The starting design was an antibody Fv that lay across loops and a strand of its target, an H-type lectin domain-containing protein. Every structure and binding outcome described here was computed, and none was measured.

Target sequence: MLRFTSNEIGVCQGELGLVADFDTQGPMWTDEGEREIRSLVKFSERFLMPPAVHLNPSMWDLDSSRNLRGNLRAENVTASGFDAVFQTWGDTRVARMRVAWMAIGVLPDEQDFTL

Starting design: VH: EVQLVQSGAEVKKPGSSVKVSCKASGGDFSNYAISWVRQAPGQGLEWMGVIIPKNGKTNYAQKFQGRVTITADESTSTAYMELSSLRSEDTAVYYCARPLSKYFPYTVFYWGQGTLVTVSS VL: NFMLTQPHSVSESPGKTVTISCTRSSGSIGKHSVQWYQQRPGSAPTTVIYEYTDRASGVPDRFSGSIDSSSNSASLTISGLKTEDEADYYCQSSDGGLRVLVFGGGTKLTVL

Predicted starting complex, target first:
């Protein structure tokens, strides 16, 4: 449970094209087995401490003749950013995926300027 | 452009004290922490302590508590580090350093050029 | 209190990639920012990476920083190694609750 008491609360959000393998003929589209794609997301401003991060596909384009599977998560969450990570396996083929994300956390203020 | 310019090299005898200066320019001196870091020959970096010039608050690494005094003069934008009861083991290059952000005083980003203090008989 | 552990030395050939690790002994690596400094012989340290991943002005993009929460470590990666990259590298982190600023022990990078 994150608690917000006296500091300003920041909301930082955006989207990224995490999978573009149809256009690039990359492994998410052309290969089989375990596969991972990872992209660094940086926040526009630093939070005081690591924020809560939520992310979800906002667009997905998979080969419907195959099994539809994947894991999407935030890893290595810091006050400055996180890794957006998508994993799939087996016979799944992913052509495209756009991910929307939101981070909610405490911002620094002048009262944090102490030793 | 933030710059930290330190006083020149010093040669001191055991048992004496040294006071190194660090003049800051290109920024808001009073609101940013100034840390002091030393490096003995062939050794790593060692944090000594920090001051916030605006209110004079300090925090010293436990190893140096009782021997180090860090001060600041807002009118001249200058921080000072004084180390007393010098021993040969205190021979080192002494650096001042400043964080990028006022909100995170236990970090450093800008570095002074260093001041060699040699303690010998 | 906590420690930051780095390998004592690393070496690699020009054009190759090297990774220097920095493992935090207690407390989460992701809670307190990590900086990386380069120090050439006879010179003051200079900041190459701050806030885990951000390059300081003038630092080539072949320098990158990352973290791994599962191993509680940060890493500096230098690709396309050049002989000018031969230097000592230090990581730094902190704990405001403990009121400490801590450097890693340093890593000597040799480019053969």

Residues are numbered sequentially along each chain, and those of the binder are marked heavy or light. Heavy V50, I52, P105 and Y106 gathered around the target's terminal L115, while heavy K102, Y103 and F104 of CDR-H3 together covered target R46, L48, P108, D109 and F113. In CDR-L2, light E51 and D54 formed salt bridges with target R46 and K42, respectively. Light I67 and S69, in the framework, hydrogen-bonded to target N76. This design was the initial baseline.

The candidate combining heavy Y103R, light E51Y and light T53W, modelled with the target, was seemingly a weaker binder. Heavy Y103 had rested against target P108 and D109, and light T53 against target L40. Light E51 had paired with target R46 and hydrogen-bonded to target S80. Removing that carboxylate was a plausible cost, but the candidate could not be placed reliably, so its new contacts were unknown.

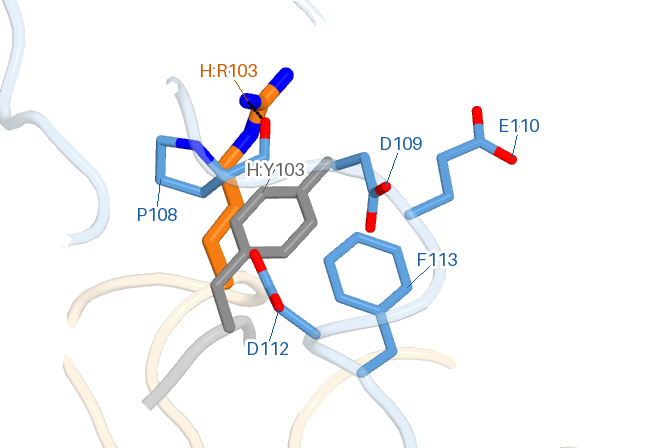
Heavy Y103R, with the old side chain in gray, the new one in orange, and target P108, D109, E110, D112 and F113 in blue. Throughout, dashed lines are the polar contacts of just the one model drawn; the description keeps to bonds found in a majority of the models.

According to the prediction, the candidate with heavy I52F, K57H and T58Y bound far worse than the baseline. In CDR-H2, heavy I52 had fitted against target F113, T114 and L115, whereas the other two residues only grazed L115. Three new rings may have crowded the target's tail, although no dependable arrangement emerged to confirm this.

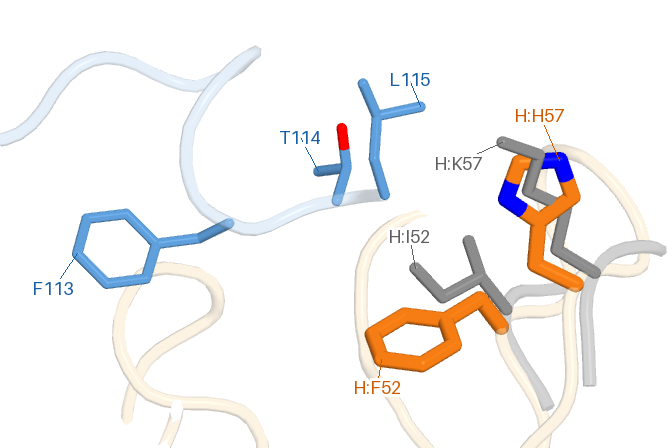
Heavy I52F and K57H beside target F113, T114 and L115.

Introduced into the baseline, heavy T58L and light D54E produced a loss in predicted binding. Heavy T58 had been marginal to target L115, while light D54 had paired with target K42. Glutamate keeps the charge but adds a methylene, which may have spoiled the spacing. With the binding geometry uncertain, neither substitution could be singled out.

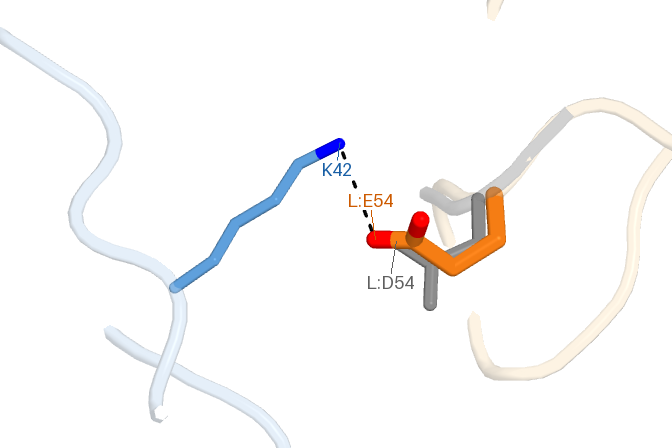
Light D54E beside target K42.

Carrying light D54S alone, the binder formed a modelled interaction weaker than that of the baseline. Serine is polar but uncharged, and cannot replace aspartate in a salt bridge to target K42. The new contacts were unresolved, but this and the preceding candidate were both consistent with a preference for a short acid.

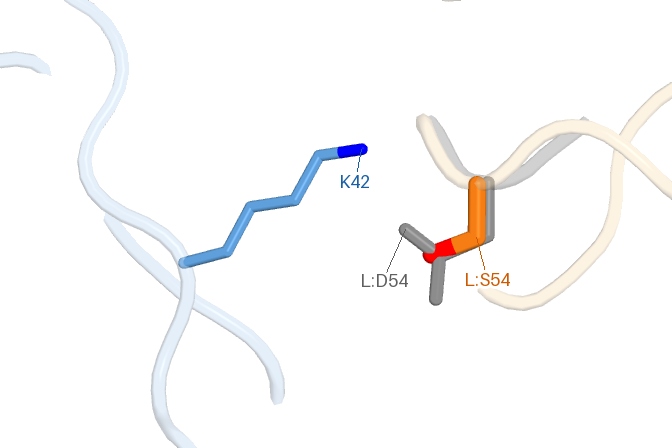
Light D54S with target K42.

Heavy N31K and light Y52F, when placed in the baseline, shifted predicted binding unfavorably. Heavy N31, in CDR-H1, had only brushed target F113, and light Y52 had leaned on target T78. Either the added charge or the missing hydroxyl could have mattered, and the model offered no trustworthy placement to distinguish them.

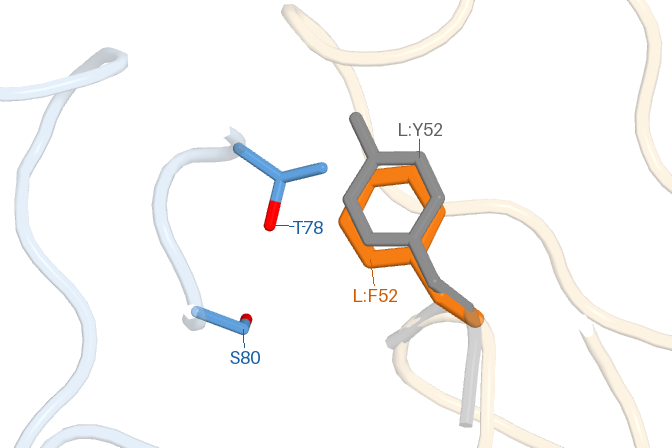
Light Y52F beside target T78 and S80.

The heavy T107E candidate, modelled in complex with the target, was seemingly a far stronger binder and became the baseline. The threonine in CDR-H3 had made no consistent contact, whereas the glutamate formed a salt bridge with target R46. Its added reach and negative charge probably explained the gain, giving another partner to an arginine that had already engaged light E51 and heavy F104.

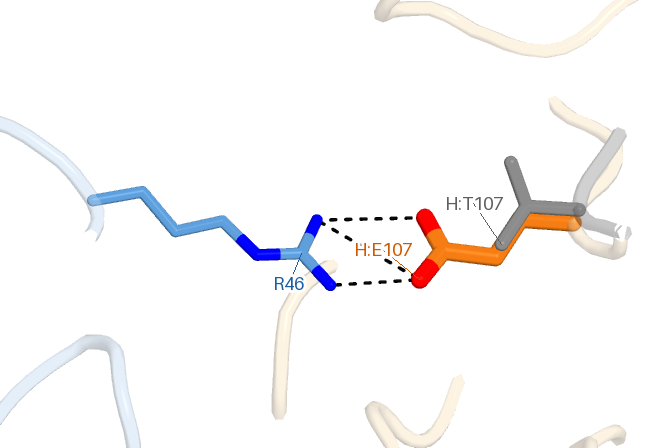
Heavy T107E beside target R46.

With light K31D and G96R, the next candidate was predicted to bind better than the baseline, and both substitutions were carried forward. In CDR-L3, light R96 hydrogen-bonded to the backbone of target D112, where glycine had offered no side chain. Light residue 31, in CDR-L1, remained at the fringe of target P50. Packing was lost between heavy K102 and target F113, and between light R99 and target L115. The new hydrogen bond may have outweighed those losses, but its effect was not separated from the charge reversal.

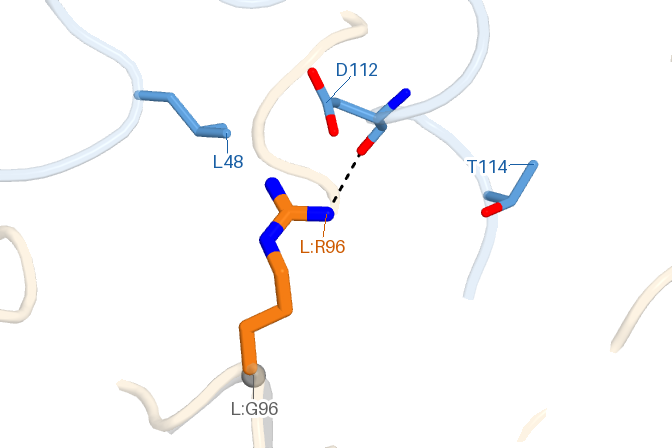
Light G96R with target L48, D112 and T114.

Introducing heavy F104Y produced a loss in computed binding relative to this baseline. The phenylalanine had nestled among target R46, L48 and P108. Tyrosine stayed against R46 and hydrogen-bonded to the backbone of target F47, but gave up L48 and P108. The hydroxyl's bond apparently did not repay the lost nonpolar contact.

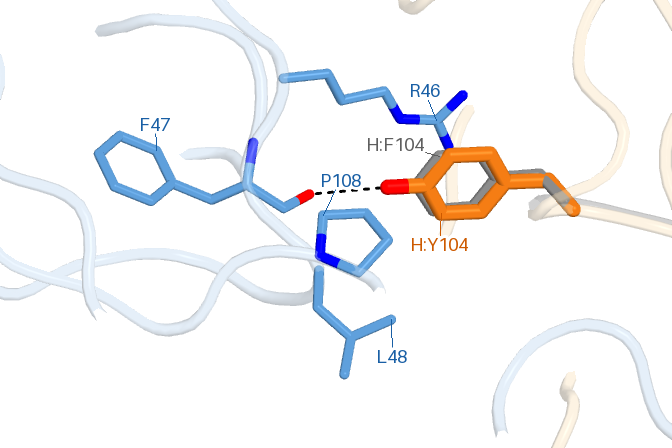
Heavy F104Y among target R46, F47, L48 and P108.

Carrying heavy T58Y, the binder formed a predicted interaction that roughly matched the baseline's, and the substitution was not kept. Tyrosine, like threonine, merely skimmed target L115. This tolerance suggested that the earlier CDR-H2 loss owed more to heavy I52F or K57H, although the baseline had since changed.

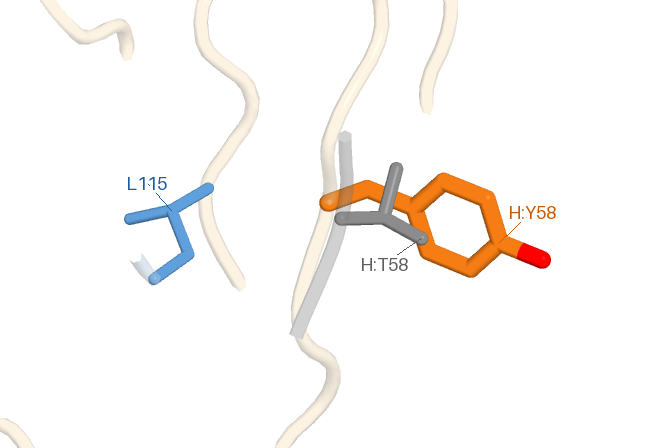
Heavy T58Y beside target L115.

Heavy P105N, light Y52H and light R99I, placed together in the baseline, shifted modelled binding unfavorably. The asparagine still met target L115 and the histidine still met target T78, while light residue 99 lost its faint touch on L115. Elsewhere, heavy N59 settled against L115, and a salt bridge that the baseline made between heavy K102 and target E110 disappeared. Replacing a rigid proline with a polar residue beside a leucine may have been costly, but the contacts did not settle the cause.

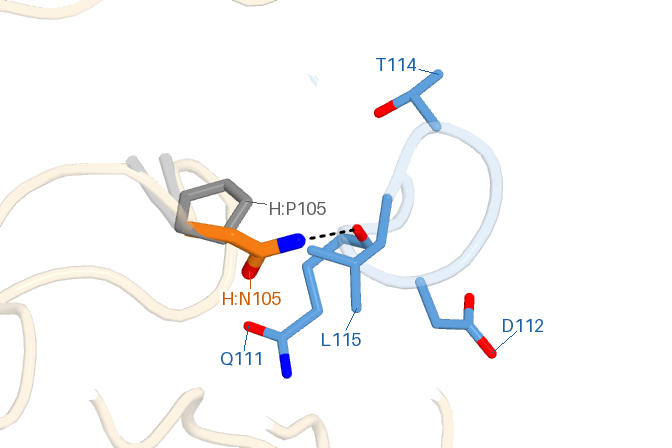
Heavy P105N with target Q111, D112, T114 and L115.

The candidate with heavy V50P, heavy Y103V and light Y52H was, as modelled, seemingly little different as a binder, so the baseline stood. Proline preserved the contact with target L115, as histidine did with target T78. Valine kept target P108 and exchanged D109 for E110 and F113, while light I67 gained contact with T78. The bridge from heavy K102 to target E110 was again lost. Neither that loss nor light Y52H therefore seemed sufficient to explain the preceding result, unless other changes compensated here.

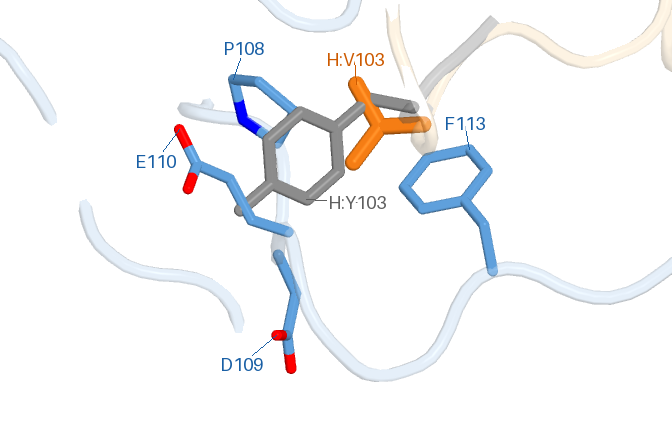
Heavy Y103V beside target P108, D109, E110 and F113.

According to the prediction, the candidate bearing heavy I52L, heavy S101N and light G30L bound better than the baseline, which it replaced. In CDR-L1, light G30 had made only glancing contacts, but leucine lay against target N76 and T78. Heavy L52 kept target L115 and traded T114 for F113, and heavy N101 came just within reach of target R46. Heavy K102 regained F113, while light S69 lost its backbone hydrogen bond to N76. Fuller packing in both regions was a reasonable explanation, though no substitution was tested alone.

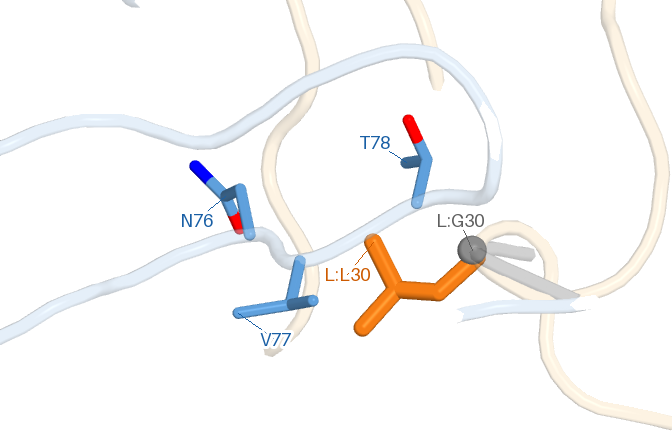
Light G30L beside target N76, V77 and T78.

Introduced into that baseline, heavy K57V and E107Y produced a large loss in predicted binding. Valine sat against target L115 more fully than lysine had, but tyrosine forfeited the salt bridge to target R46 and found no lasting partner. Given the earlier effect of heavy T107E alone, the missing carboxylate was the likeliest cause.

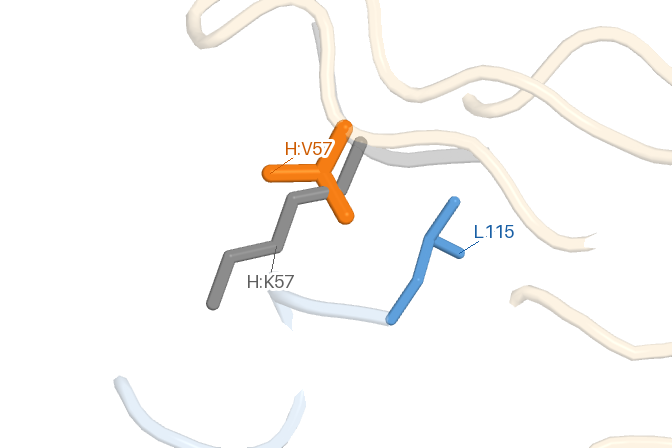
Heavy K57V beside target L115.

Carrying heavy N59F and light L30F, the binder formed a computed interaction weaker than the baseline's. Heavy F59 turned a marginal contact with target L115 into a firm one, and light F30 retained target N76 and T78. Heavy K57 gained packing and a hydrogen bond at target L115, and heavy Y103 reached target D112. However, light I67 lost its packing against N76, and light S69 its hydrogen bond to that residue. The ring at light 30 may have displaced these neighbours, at a cost that the added contacts did not cover.

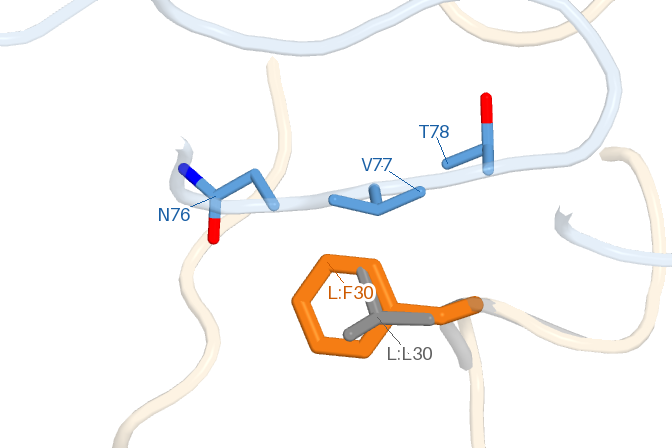
Light L30F with target N76, V77 and T78.

The best design overall carried heavy I52L, S101N and T107E with light G30L, K31D and G96R. It was predicted to bind far better than the starting design, and its interface was modelled with confidence.

Final design: VH: EVQLVQSGAEVKKPGSSVKVSCKASGGDFSNYAISWVRQAPGQGLEWMGVILPKNGKTNYAQKFQGRVTITADESTSTAYMELSSLRSEDTAVYYCARPLNKYFPYEVFYWGQGTLVTVSS VL: NFMLTQPHSVSESPGKTVTISCTRSSGSILDHSVQWYQQRPGSAPTTVIYEYTDRASGVPDRFSGSIDSSSNSASLTISGLKTEDEADYYCQSSDRGLRVLVFGGGTKLTVL

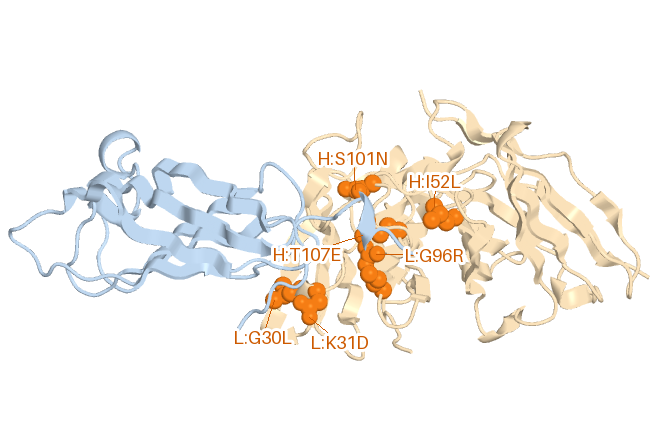
The whole final complex, with the target in pale blue, the binder in pale orange and side chains that differ from the start as orange spheres.

The predictions chiefly favored acidic partners for the target's basic residues: glutamate at heavy 107 for R46 and aspartate at light 54 for K42, each supported by a single substitution. Light E51 also paired with R46, although it was changed only in combination. At heavy 104, they preferred an unsubstituted phenyl ring against target L48 and P108.

Evidence from grouped substitutions also favored leucine at heavy 52, against target F113 and L115, and at light 30, against target N76 and T78, along with arginine at light 96. Heavy V50, P105 and Y106 completed the largely nonpolar surround of L115, and light I67 and S69 held N76. The predictions argued against removing the acids or adding a hydroxyl at heavy 104 and, less certainly, against aromatic bulk at heavy 52 or light 30 and a polar residue at heavy 105. Extra contact with target L115 did not make up for losses elsewhere in any candidate that gained it.